The target is an alphaproteobacterial protein containing an RNA polymerase sigma factor 70 region 4 type 2 domain: MLSALNEFNVRPTDTFKITGSGGVVSIHKTKKDGRVESLRVRANGSFQQATRFDPSQISIIERRELEVGMYASGLSQAEIADLLGISQATVSLDLRKAKKR

The starting binder is an antibody Fv: VH: EVQLQESGPSLVKPSQTLSLTCSVTGDSITSNYWSWIRKFPGNKLEYMGYISDDGDTYYHPSLKSRISITRDTSKNQHYLQLSSVTTEDTATYYCANTQRGYWGEGTLVTVSA VL: DIVLTQSPATLSVTPGDSVSLSCRASQSISLSLHWYQQKSHESPRLLIKYVFASASGIPSRFSGSGSGTDFTLSINSVETEDFGMYFCQQSKSKNLTFGGGTKLEIK

Co-folded model of the target and the binder:
Amino acid sequence: MLSALNEFNVRPTDTFKITGSGGVVSIHKTKKDGRVESLRVRANGSFQQATRFDPSQISIIERRELEVGMYASGLSQAEIADLLGISQATVSLDLRKAKKR
Amino acid sequence: EVQLQESGPSLVKPSQTLSLTCSVTGDSITSNYWSWIRKFPGNKLEYMGYISDDGDTYYHPSLKSRISITRDTSKNQHYLQLSSVTTEDTATYYCANTQRGYWGEGTLVTVSA
Amino acid sequence: DIVLTQSPATLSVTPGDSVSLSCRASQSISLSLHWYQQKSHESPRLLIKYVFASASGIPSRFSGSGSGTDFTLSINSVETEDFGMYFCQQSKSKNLTFGGGTKLEIK
């Protein structure tokens, strides 16, 4: 668990969030420019998952479309928020705006 | 539990219109997007288009002149029509909801003289 | 269209081996990459959605990683029921596209 943090290379200018539940540790690192790097590791070390999200490559409208698709596929709002580096309240608001089309 | 089942003729002659039905149970077709996808010999998958919860359609540009997707909400069915078929349209046709991972069993349609 | 290129075309492995399957997109698709398994004479089965989220009922030996243009499906300790075709699929555009597939076969 601690070795995963060292390998994730968190810098002083990064914002990060570490959560643990059900034997999984999730680490979300937000870079100064808004890019998000995420790592999920089971506590027993049996697997790792890594993702990267760069908000500069999509518009806010495209971000909301991604959120709608993720939610429709069964991801939770908290999970979506962590992957995109935004608050759960922002995800909730974005999803409500999409329903008002 | 959501189930999808394709039905229609298994043999179609060139220049005719291929017509297929997708019957959906366990969910209303007005609460989701429903797609048609086909798999060619050689394991190539091609997305054909969808019909939305509101009844709006989207078609792959390469098929736009030949494809129609419609629905009958009272029967909980949606339909594929592909006009002017050739032997290159021989494939296994699936109806699906790709966001939730629901797929029908697929139906092989052979286009042959 | 967004082209998805899968490699290798064929993987021959012994049960118990761990493997990784690659999918590369012709342009960034952010996290809109999904993985399917298809065995002979069966419908496609959704394994992983949005890069890493397991679909319902999928064994934990399947995991995904990547973002943008480069994505990986990993199978930790292949089981005999895992042999078959694997496809990646993008949903970034309305024109959903699939990769050409990787065949996982017994050595």
């Amino acid at each position: 668990m601690l070795s995963a943090l060292n390998e994730f290379n968190v810098r002083p200018t990064d914002t990060f969030k570490i959560t643990g539940s059900g034997g999984v540790v999730s680490i979300h690192k937000t870079k100064k420019d808004g890019r998000v790097e995420s790592l999920r590791v089971r506590a027993n070390g049996s697997f790792q998952q890594a993702t990267r999200f760069d908000p500069s490559q999509i518009s806010i409208i495209e971000r909301r479309e991604l959120e709608v698709g993720m939610y429709a596929s069964g991801l939770s709002q908290a999970e979506i928020a962590d992957l995109l580096g935004i608050s759960q309240a922002t995800v909730s608001l974005d999803l409500r705006k999409a329903k008002k089309r | 539990e959501v189930q999808l089942q394709e039905s229609g003729p298994s043999l179609v002659k060139p220049s005719q219109t291929l017509s297929l039905t997708c019957s959906v149970t366990g969910d209303s077709i007005t609460s989701n997007y429903w797609s048609w996808i086909r798999k060619f010999p050689g394991n190539k998958l091609e997305y054909m288009g969808y019909i939305s919860d509101d009844g709006d359609t989207y078609y792959h540009p390469s098929l736009k002149s030949r494809i129609s997707i419609t629905r009958d909400t009272s029967k909980n069915q949606h339909y594929l029509q592909l006009s002017s078929v050739t032997t290159e349209d021989t494939a296994t046709y699936y109806c699906a909801n790709t966001q939730r991972g629901y797929w029908g069993e697929g139906t092989l349609v052979t286009v042959s003289a | 269209d967004i082209v998805l290129t899968q490699s290798p075309a064929t993987l021959s492995v012994t049960p118990g081996d761990s493997v990784s399957l690659s999918c590369r997109a012709s342009q960034s698709i952010s996290l809109s990459l999904h993985w399917y398994q298809q065995k002979s004479h069966e419908s496609p089965r959704l394994l992983i959605k949005y890069v890493f989220a397991s679909a319902s009922g999928i064994p934990s030996r399947f995991s995904g990683s990547g973002s943008g243009t480069d994505f990986t499906l990993s199978i930790n300790s292949v089981e005999t029921e895992d042999f078959g075709m694997y496809f990646c699929q993008q949903s970034k555009s309305k024109n959903l596209t699939f990769g050409g597939g990787t065949k996982l076969e017994i050595k």

Numbering runs sequentially along each chain rather than by an antibody scheme. Residues called heavy or light belong to the binder, and all others to the target. Every structure and binding verdict here is computed, not measured.

At the start, light CDR-L2 lies across a target helix bearing Leu66, Gly69, Met70 and Ser73, and across strands bearing Arg40, Gln49 and Thr51. The light framework follows the stretch from Phe47 to Arg52, while heavy Arg100 reaches Ala72. Each trial edits the incumbent, the best design so far, and is compared with it.

Q: Heavy Asp53 in CDR-H2 has no steady contact. Light Tyr50 in CDR-L2 rests on Leu66, Gly69, Met70 and Ser73, hydrogen bonding to the Gly69 and Met70 backbone. Can I order heavy p.Asp53Asn + light p.Tyr50Gly without worrying about losing binding?

A: No, predicted binding drops sharply, and the starting design stays. No reliable complex emerges. Losing the tyrosine's ring and hydroxyl is the likelier cause, though neither edit is tested alone.

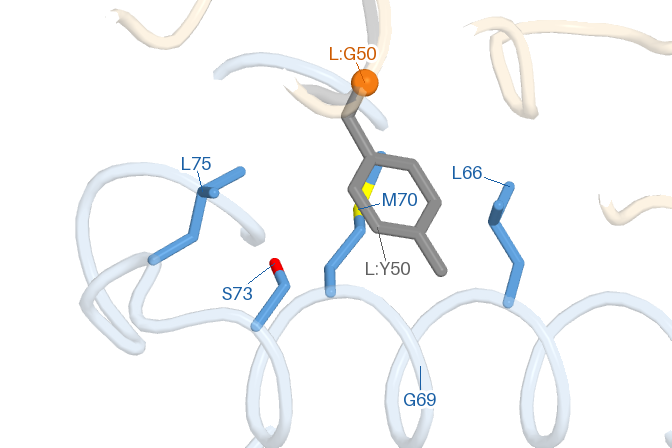
Light p.Tyr50Gly is overlaid on the incumbent's pose near Leu66, Gly69, Met70 and Ser73, with the old side chain gray, the new orange and target residues blue. These views use one predicted model apiece and draw its polar contacts as dashes; the text follows the consensus of the predictions, so the two can differ.

Q: Light Ser32 in CDR-L1 grazes Leu66, and light Tyr50 lies on the helix. Light Phe52 in CDR-L2 contacts Arg40, Gln49, Thr51, Glu79 and Leu83. Does binding survive light p.Ser32Gly + p.Tyr50Val + p.Phe52Lys intact?

A: No, it is predicted to weaken greatly, so the incumbent stands. The docking becomes uncertain. Plausibly, removing both rings costs too much packing, and lysine brings positive charge close to Arg40.

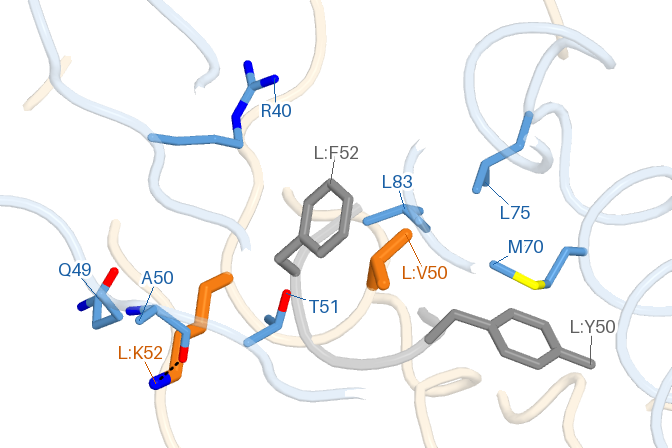
Light p.Phe52Lys + p.Tyr50Val are shown with Arg40, Gln49, Thr51 and Met70.

Q: Besides its ring contacts, light Phe52 bonds to Gln49 through its backbone. How does light p.Phe52Met look for binding?

A: Promising: predicted binding improves, and this becomes the incumbent. Methionine keeps Arg40, Gln49, Thr51 and the backbone bond, but lets go of Glu79 and Leu83. Light Ser65 gains a hydrogen bond to the Ala50 backbone. A flexible side chain may let the framework settle better against the strand.

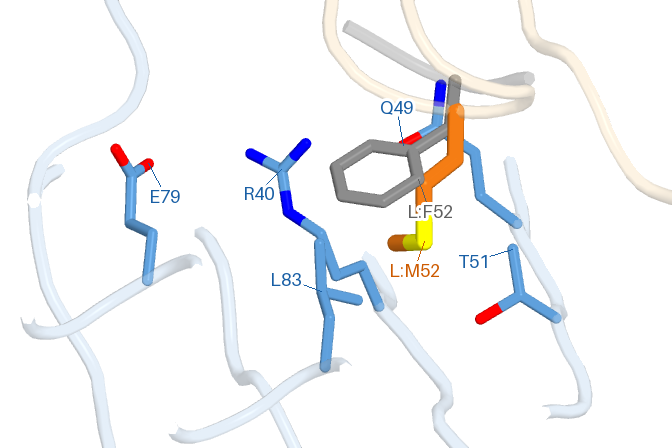
Light p.Phe52Met is shown with Arg40, Gln49, Thr51, Glu79 and Leu83.

Q: Heavy Arg100 in CDR-H3 bonds to the Ala72 backbone and leans on Ser73. Light Met52 lies against Arg40, Gln49 and Thr51. Is heavy p.Arg100Lys + light p.Met52Leu positive, negative or null for affinity?

A: Negative by prediction, and neither edit is kept. Lysine holds Ala72 but loses Ser73. Leucine reaches Leu83 but gives up Arg40 and the backbone bond to Gln49. Light Ser65 and Gly66 lose their bonds to Ala50 as others form nearby, suggesting a less favorable fit along the strand.

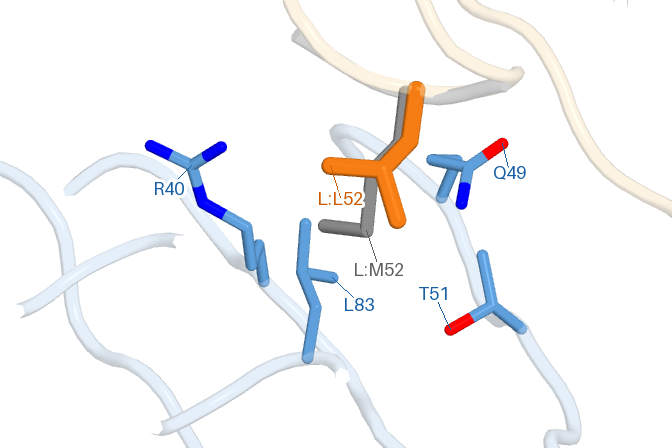
Light p.Met52Leu is shown with Arg40, Gln49, Thr51 and Leu83.

Q: Light Leu31 in CDR-L1 touches Thr51, Phe53 and Met70, while light Tyr50 grips the helix. Can I order light p.Leu31Phe + p.Tyr50Thr without risking binding?

A: No, binding is expected to fall steeply, and the incumbent remains. No convincing pose is found. Threonine has a hydroxyl but probably lacks tyrosine's reach, and phenylalanine may add crowding.

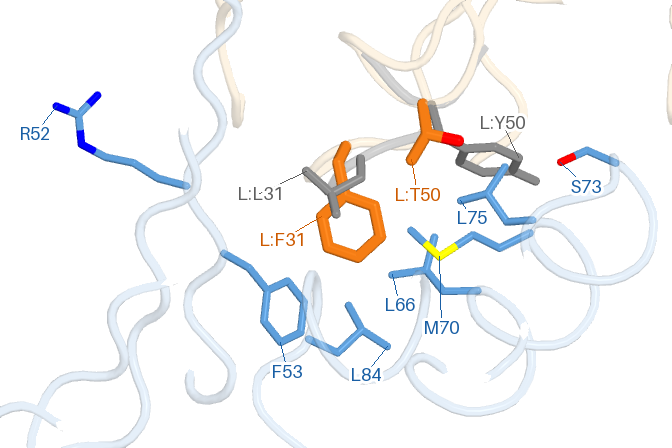
Light p.Tyr50Thr + p.Leu31Phe are overlaid on the incumbent's pose near Phe53, Leu66 and Met70.

Q: Heavy Asp54 in CDR-H2 makes no lasting contact, light Ser30 in CDR-L1 brushes Ile58 and Leu66, and light Ala53 in CDR-L2 touches Leu75. Does binding survive heavy p.Asp54Ser + light p.Ser30Asn + light p.Ala53Thr intact?

A: Yes, and it is predicted to improve, so all three carry forward. Threonine keeps Leu75 and adds a hydrogen bond to Glu79. Asparagine only skims Gln57 and Ile58, and the heavy serine has no steady partner. New bonds run from the backbone of light Met52, Gly64 and Gly66 to Arg40, Gln49 and Thr51 respectively. Closer strand contact may explain the gain, but no single edit can claim it.

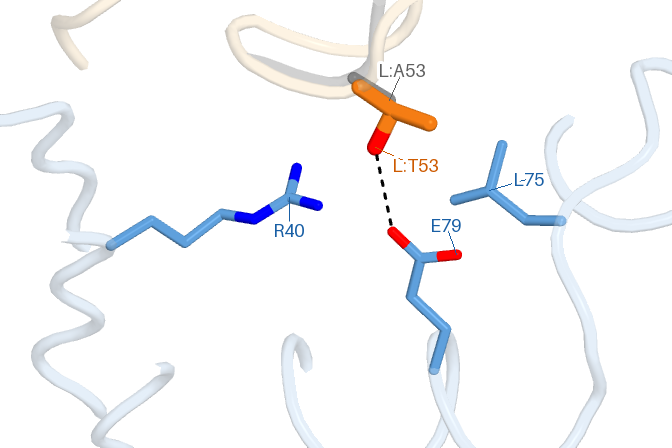
Light p.Ala53Thr is shown with Arg40, Leu75 and Glu79.

Q: Light Ser32 still only grazes Leu66. How does light p.Ser32Ala look for binding?

A: Unremarkable, with predicted binding about unchanged, so serine stays. Alanine makes no steady contact, and light Thr53 loses its bond to Glu79. Apparently neither that bond nor the serine hydroxyl matters much.

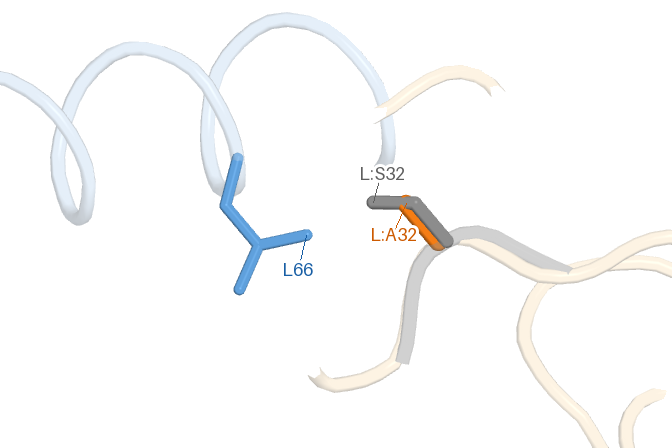
Light p.Ser32Ala is shown with Leu66.

Q: Light Met52 contacts Arg40, Gln49 and Thr51, bonding to the first two through its backbone. Light Thr53 meets Leu75 and Glu79. How does light p.Met52Thr + p.Thr53Leu rate for affinity?

A: Strongly negative by prediction, and both are dropped. The new threonine loses Arg40 entirely, while leucine keeps only Leu75. A short, branched side chain may be unable to cover the strand surface as methionine does.

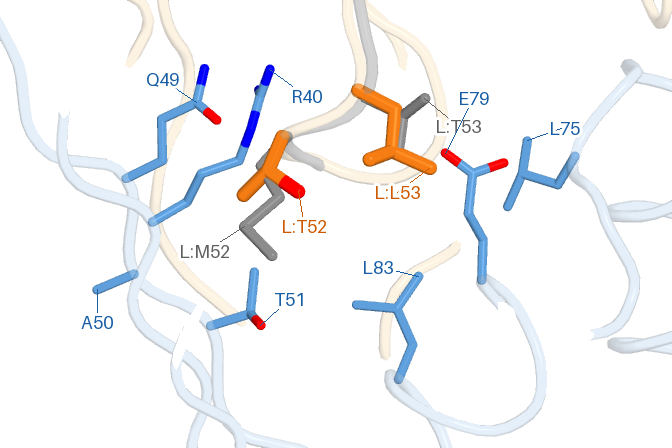
Light p.Met52Thr + p.Thr53Leu are shown with Arg40, Gln49, Thr51, Leu75 and Glu79.

Q: Light Ser32 skims Leu66. Light Lys49, in the framework, bonds to the Ser73 backbone and lies against Ser73 and Leu75. Can I safely order light p.Ser32Phe + p.Lys49Arg?

A: No, predicted binding drops a long way, leaving the incumbent in place. Phenylalanine settles on Leu66 and arginine repeats lysine's contacts. Light Asn30 gains Ile58, while light Met52 loses its bond to Arg40. These small shifts do not explain so large a loss.

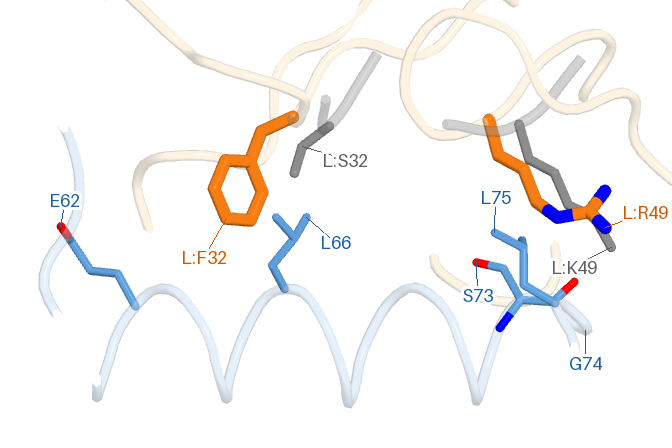
Light p.Lys49Arg + p.Ser32Phe are shown with Leu66, Ser73 and Leu75.

Q: Heavy Arg100 holds Ala72 and Ser73, light Ser32 brushes Leu66, and light Thr53 meets Leu75 and Glu79. Does binding survive heavy p.Arg100Lys + light p.Ser32His + light p.Thr53Val intact?

A: No, it is predicted to weaken, and none is kept. Histidine rests on Leu66, valine cannot bond to Glu79, and lysine again loses Ser73. Despite gains elsewhere, light Leu31 leaves Thr51 and light Ser65 loses its Ala50 bond. Lysine is a suspect, having featured in an earlier loss, but is not isolated.

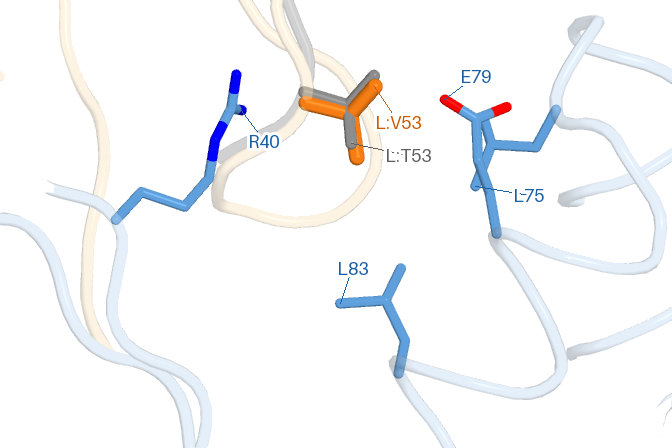
Light p.Thr53Val is shown with Arg40, Leu75 and Glu79.

Q: Heavy Arg100 has its bond to the Ala72 backbone and its contact with Ser73. How does heavy p.Arg100Gln look on its own?

A: Poor; predicted binding deteriorates, so arginine stays. Glutamine keeps the bond but loses Ser73, and light Gly64 and Gly66 lose their bonds to Gln49 and Thr51. Since lysine also slips off Ser73, arginine's length and broad guanidinium group may matter more than charge alone.

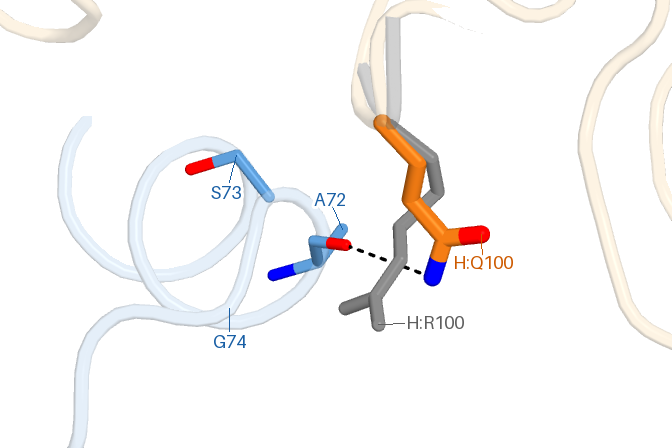
Heavy p.Arg100Gln is shown with Ala72, Ser73 and Gly74.

Q: Light Thr53 touches Leu75 and bonds to Glu79, while light Lys92 in CDR-L3 just reaches Glu62. Is light p.Thr53Glu + p.Lys92Arg positive, negative or null for affinity?

A: Heavily negative by prediction, so the incumbent holds. The complex has no dependable pose. Repulsion between the new glutamate and Glu79 is a reasonable guess, although arginine could contribute.

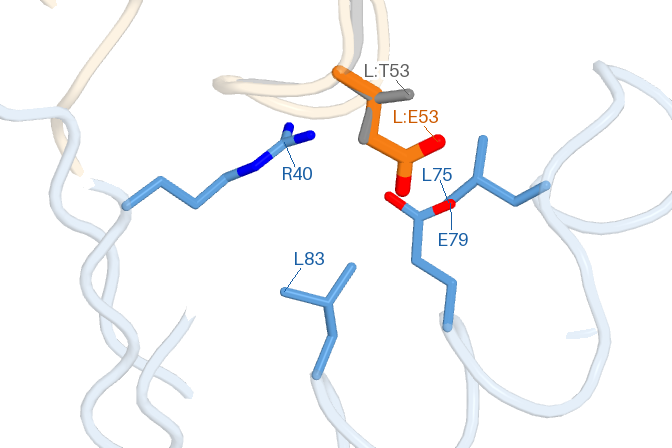
Light p.Thr53Glu is overlaid on the incumbent's pose near Arg40, Leu75 and Glu79.

Q: Light Leu31 contacts Thr51, Phe53 and Met70, and light Ser32 hardly reaches Leu66. Can I order light p.Leu31Ile + p.Ser32Gln without losing binding?

A: Yes, binding is predicted to improve, and the pair joins the incumbent. Isoleucine keeps only Phe53, while glutamine lies against Leu66. Light Ser28 now bonds to Gln57, and light Asn30 touches Phe53 and bonds to the Asp54 backbone. Together the edits seem to reseat CDR-L1, outweighing the loss of light Thr53's bond to Glu79.

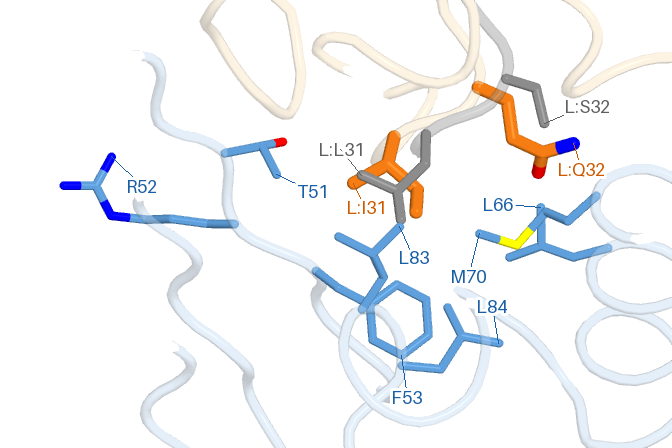
Light p.Leu31Ile + p.Ser32Gln are shown with Thr51, Phe53, Leu66 and Met70.

Q: Light Gln32 rests on Leu66. Does binding survive light p.Gln32Lys intact?

A: No, it weakens severely in the prediction, and glutamine stays. No trustworthy pose remains to inspect. Burying a charge against leucine may be costly where a neutral amide is tolerated.

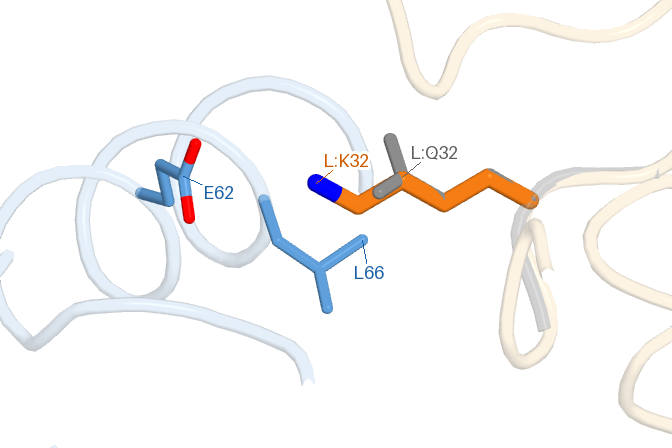
Light p.Gln32Lys is overlaid on the incumbent's pose near Glu62 and Leu66.

Q: Light Ile31 sits against Phe53. How does light p.Ile31Trp look for binding?

A: Very poor; predicted binding falls far, and isoleucine is retained. The binder no longer docks convincingly. The indole is probably too bulky, which would also fit the earlier loss involving phenylalanine here.

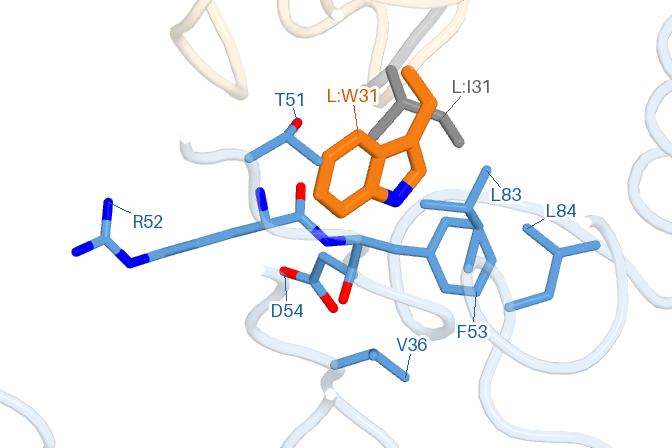
Light p.Ile31Trp is overlaid on the incumbent's pose near Thr51, Phe53, Leu83 and Leu84.

Q: Light Ser28 in CDR-L1 bonds to Gln57, and light Val51 in CDR-L2 touches Thr51. How does light p.Ser28Asn + p.Val51Asn rate for affinity?

A: Markedly negative by prediction, and neither is adopted. Light Asn28 touches Gln57 without bonding, light Asn51 bonds to Thr51, and light Met52 trades Ala50 for Leu39. The new bond may not repay the cost of burying a polar group where valine sat.

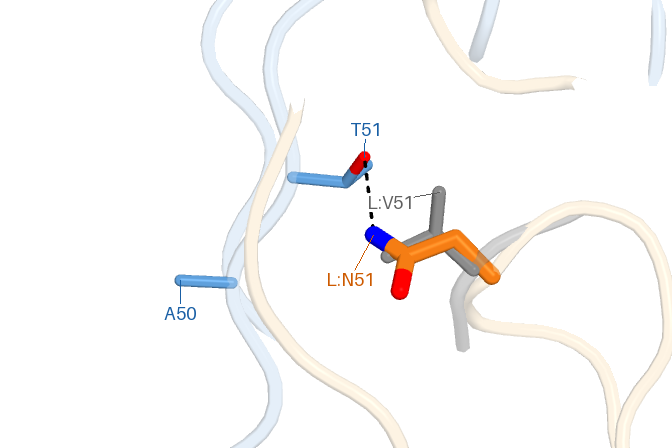
Light p.Val51Asn is shown with Ala50 and Thr51.

The best design overall carries heavy p.Asp54Ser and light p.Ser30Asn + p.Leu31Ile + p.Ser32Gln + p.Phe52Met + p.Ala53Thr. It has a confidently modelled interface and is predicted to bind far better than the start.

Its sequence is: VH: EVQLQESGPSLVKPSQTLSLTCSVTGDSITSNYWSWIRKFPGNKLEYMGYISDSGDTYYHPSLKSRISITRDTSKNQHYLQLSSVTTEDTATYYCANTQRGYWGEGTLVTVSA VL: DIVLTQSPATLSVTPGDSVSLSCRASQSINIQLHWYQQKSHESPRLLIKYVMTSASGIPSRFSGSGSGTDFTLSINSVETEDFGMYFCQQSKSKNLTFGGGTKLEIK

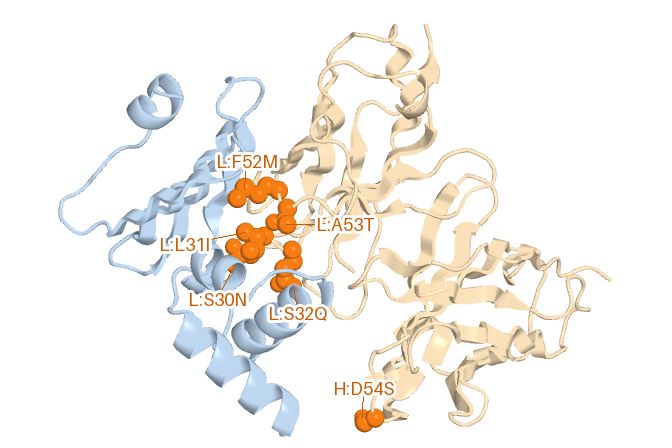
The final complex shows the target in pale blue, the binder in pale orange and the side chains that differ from the start as orange spheres.

For this target, the predictions favor an interface led by the light chain. Along the helix they favor light Tyr50 for packing and hydrogen bonding, with light Lys49 and heavy Arg100 bonding to the backbone of Ser73 and Ala72. Along the strands they favor flexible light Met52, nonpolar light Val51 and preserved bonds from light Ser65 and Gly66 to Ala50. Light Thr53 suits Leu75, though its Glu79 bond appears optional. In CDR-L1, the preferred combination puts compact light Ile31 against Phe53 and neutral light Gln32 against Leu66, with light Ser28 and Asn30 supplying hydrogen bonds.

The clearest things to avoid are tryptophan at light 31, lysine at light 32 and glutamine at heavy 100, each predicted to weaken binding on its own. Combined edits also warn against shrinking light Tyr50, placing branched or charged side chains at light 52, or putting an acid at light 53.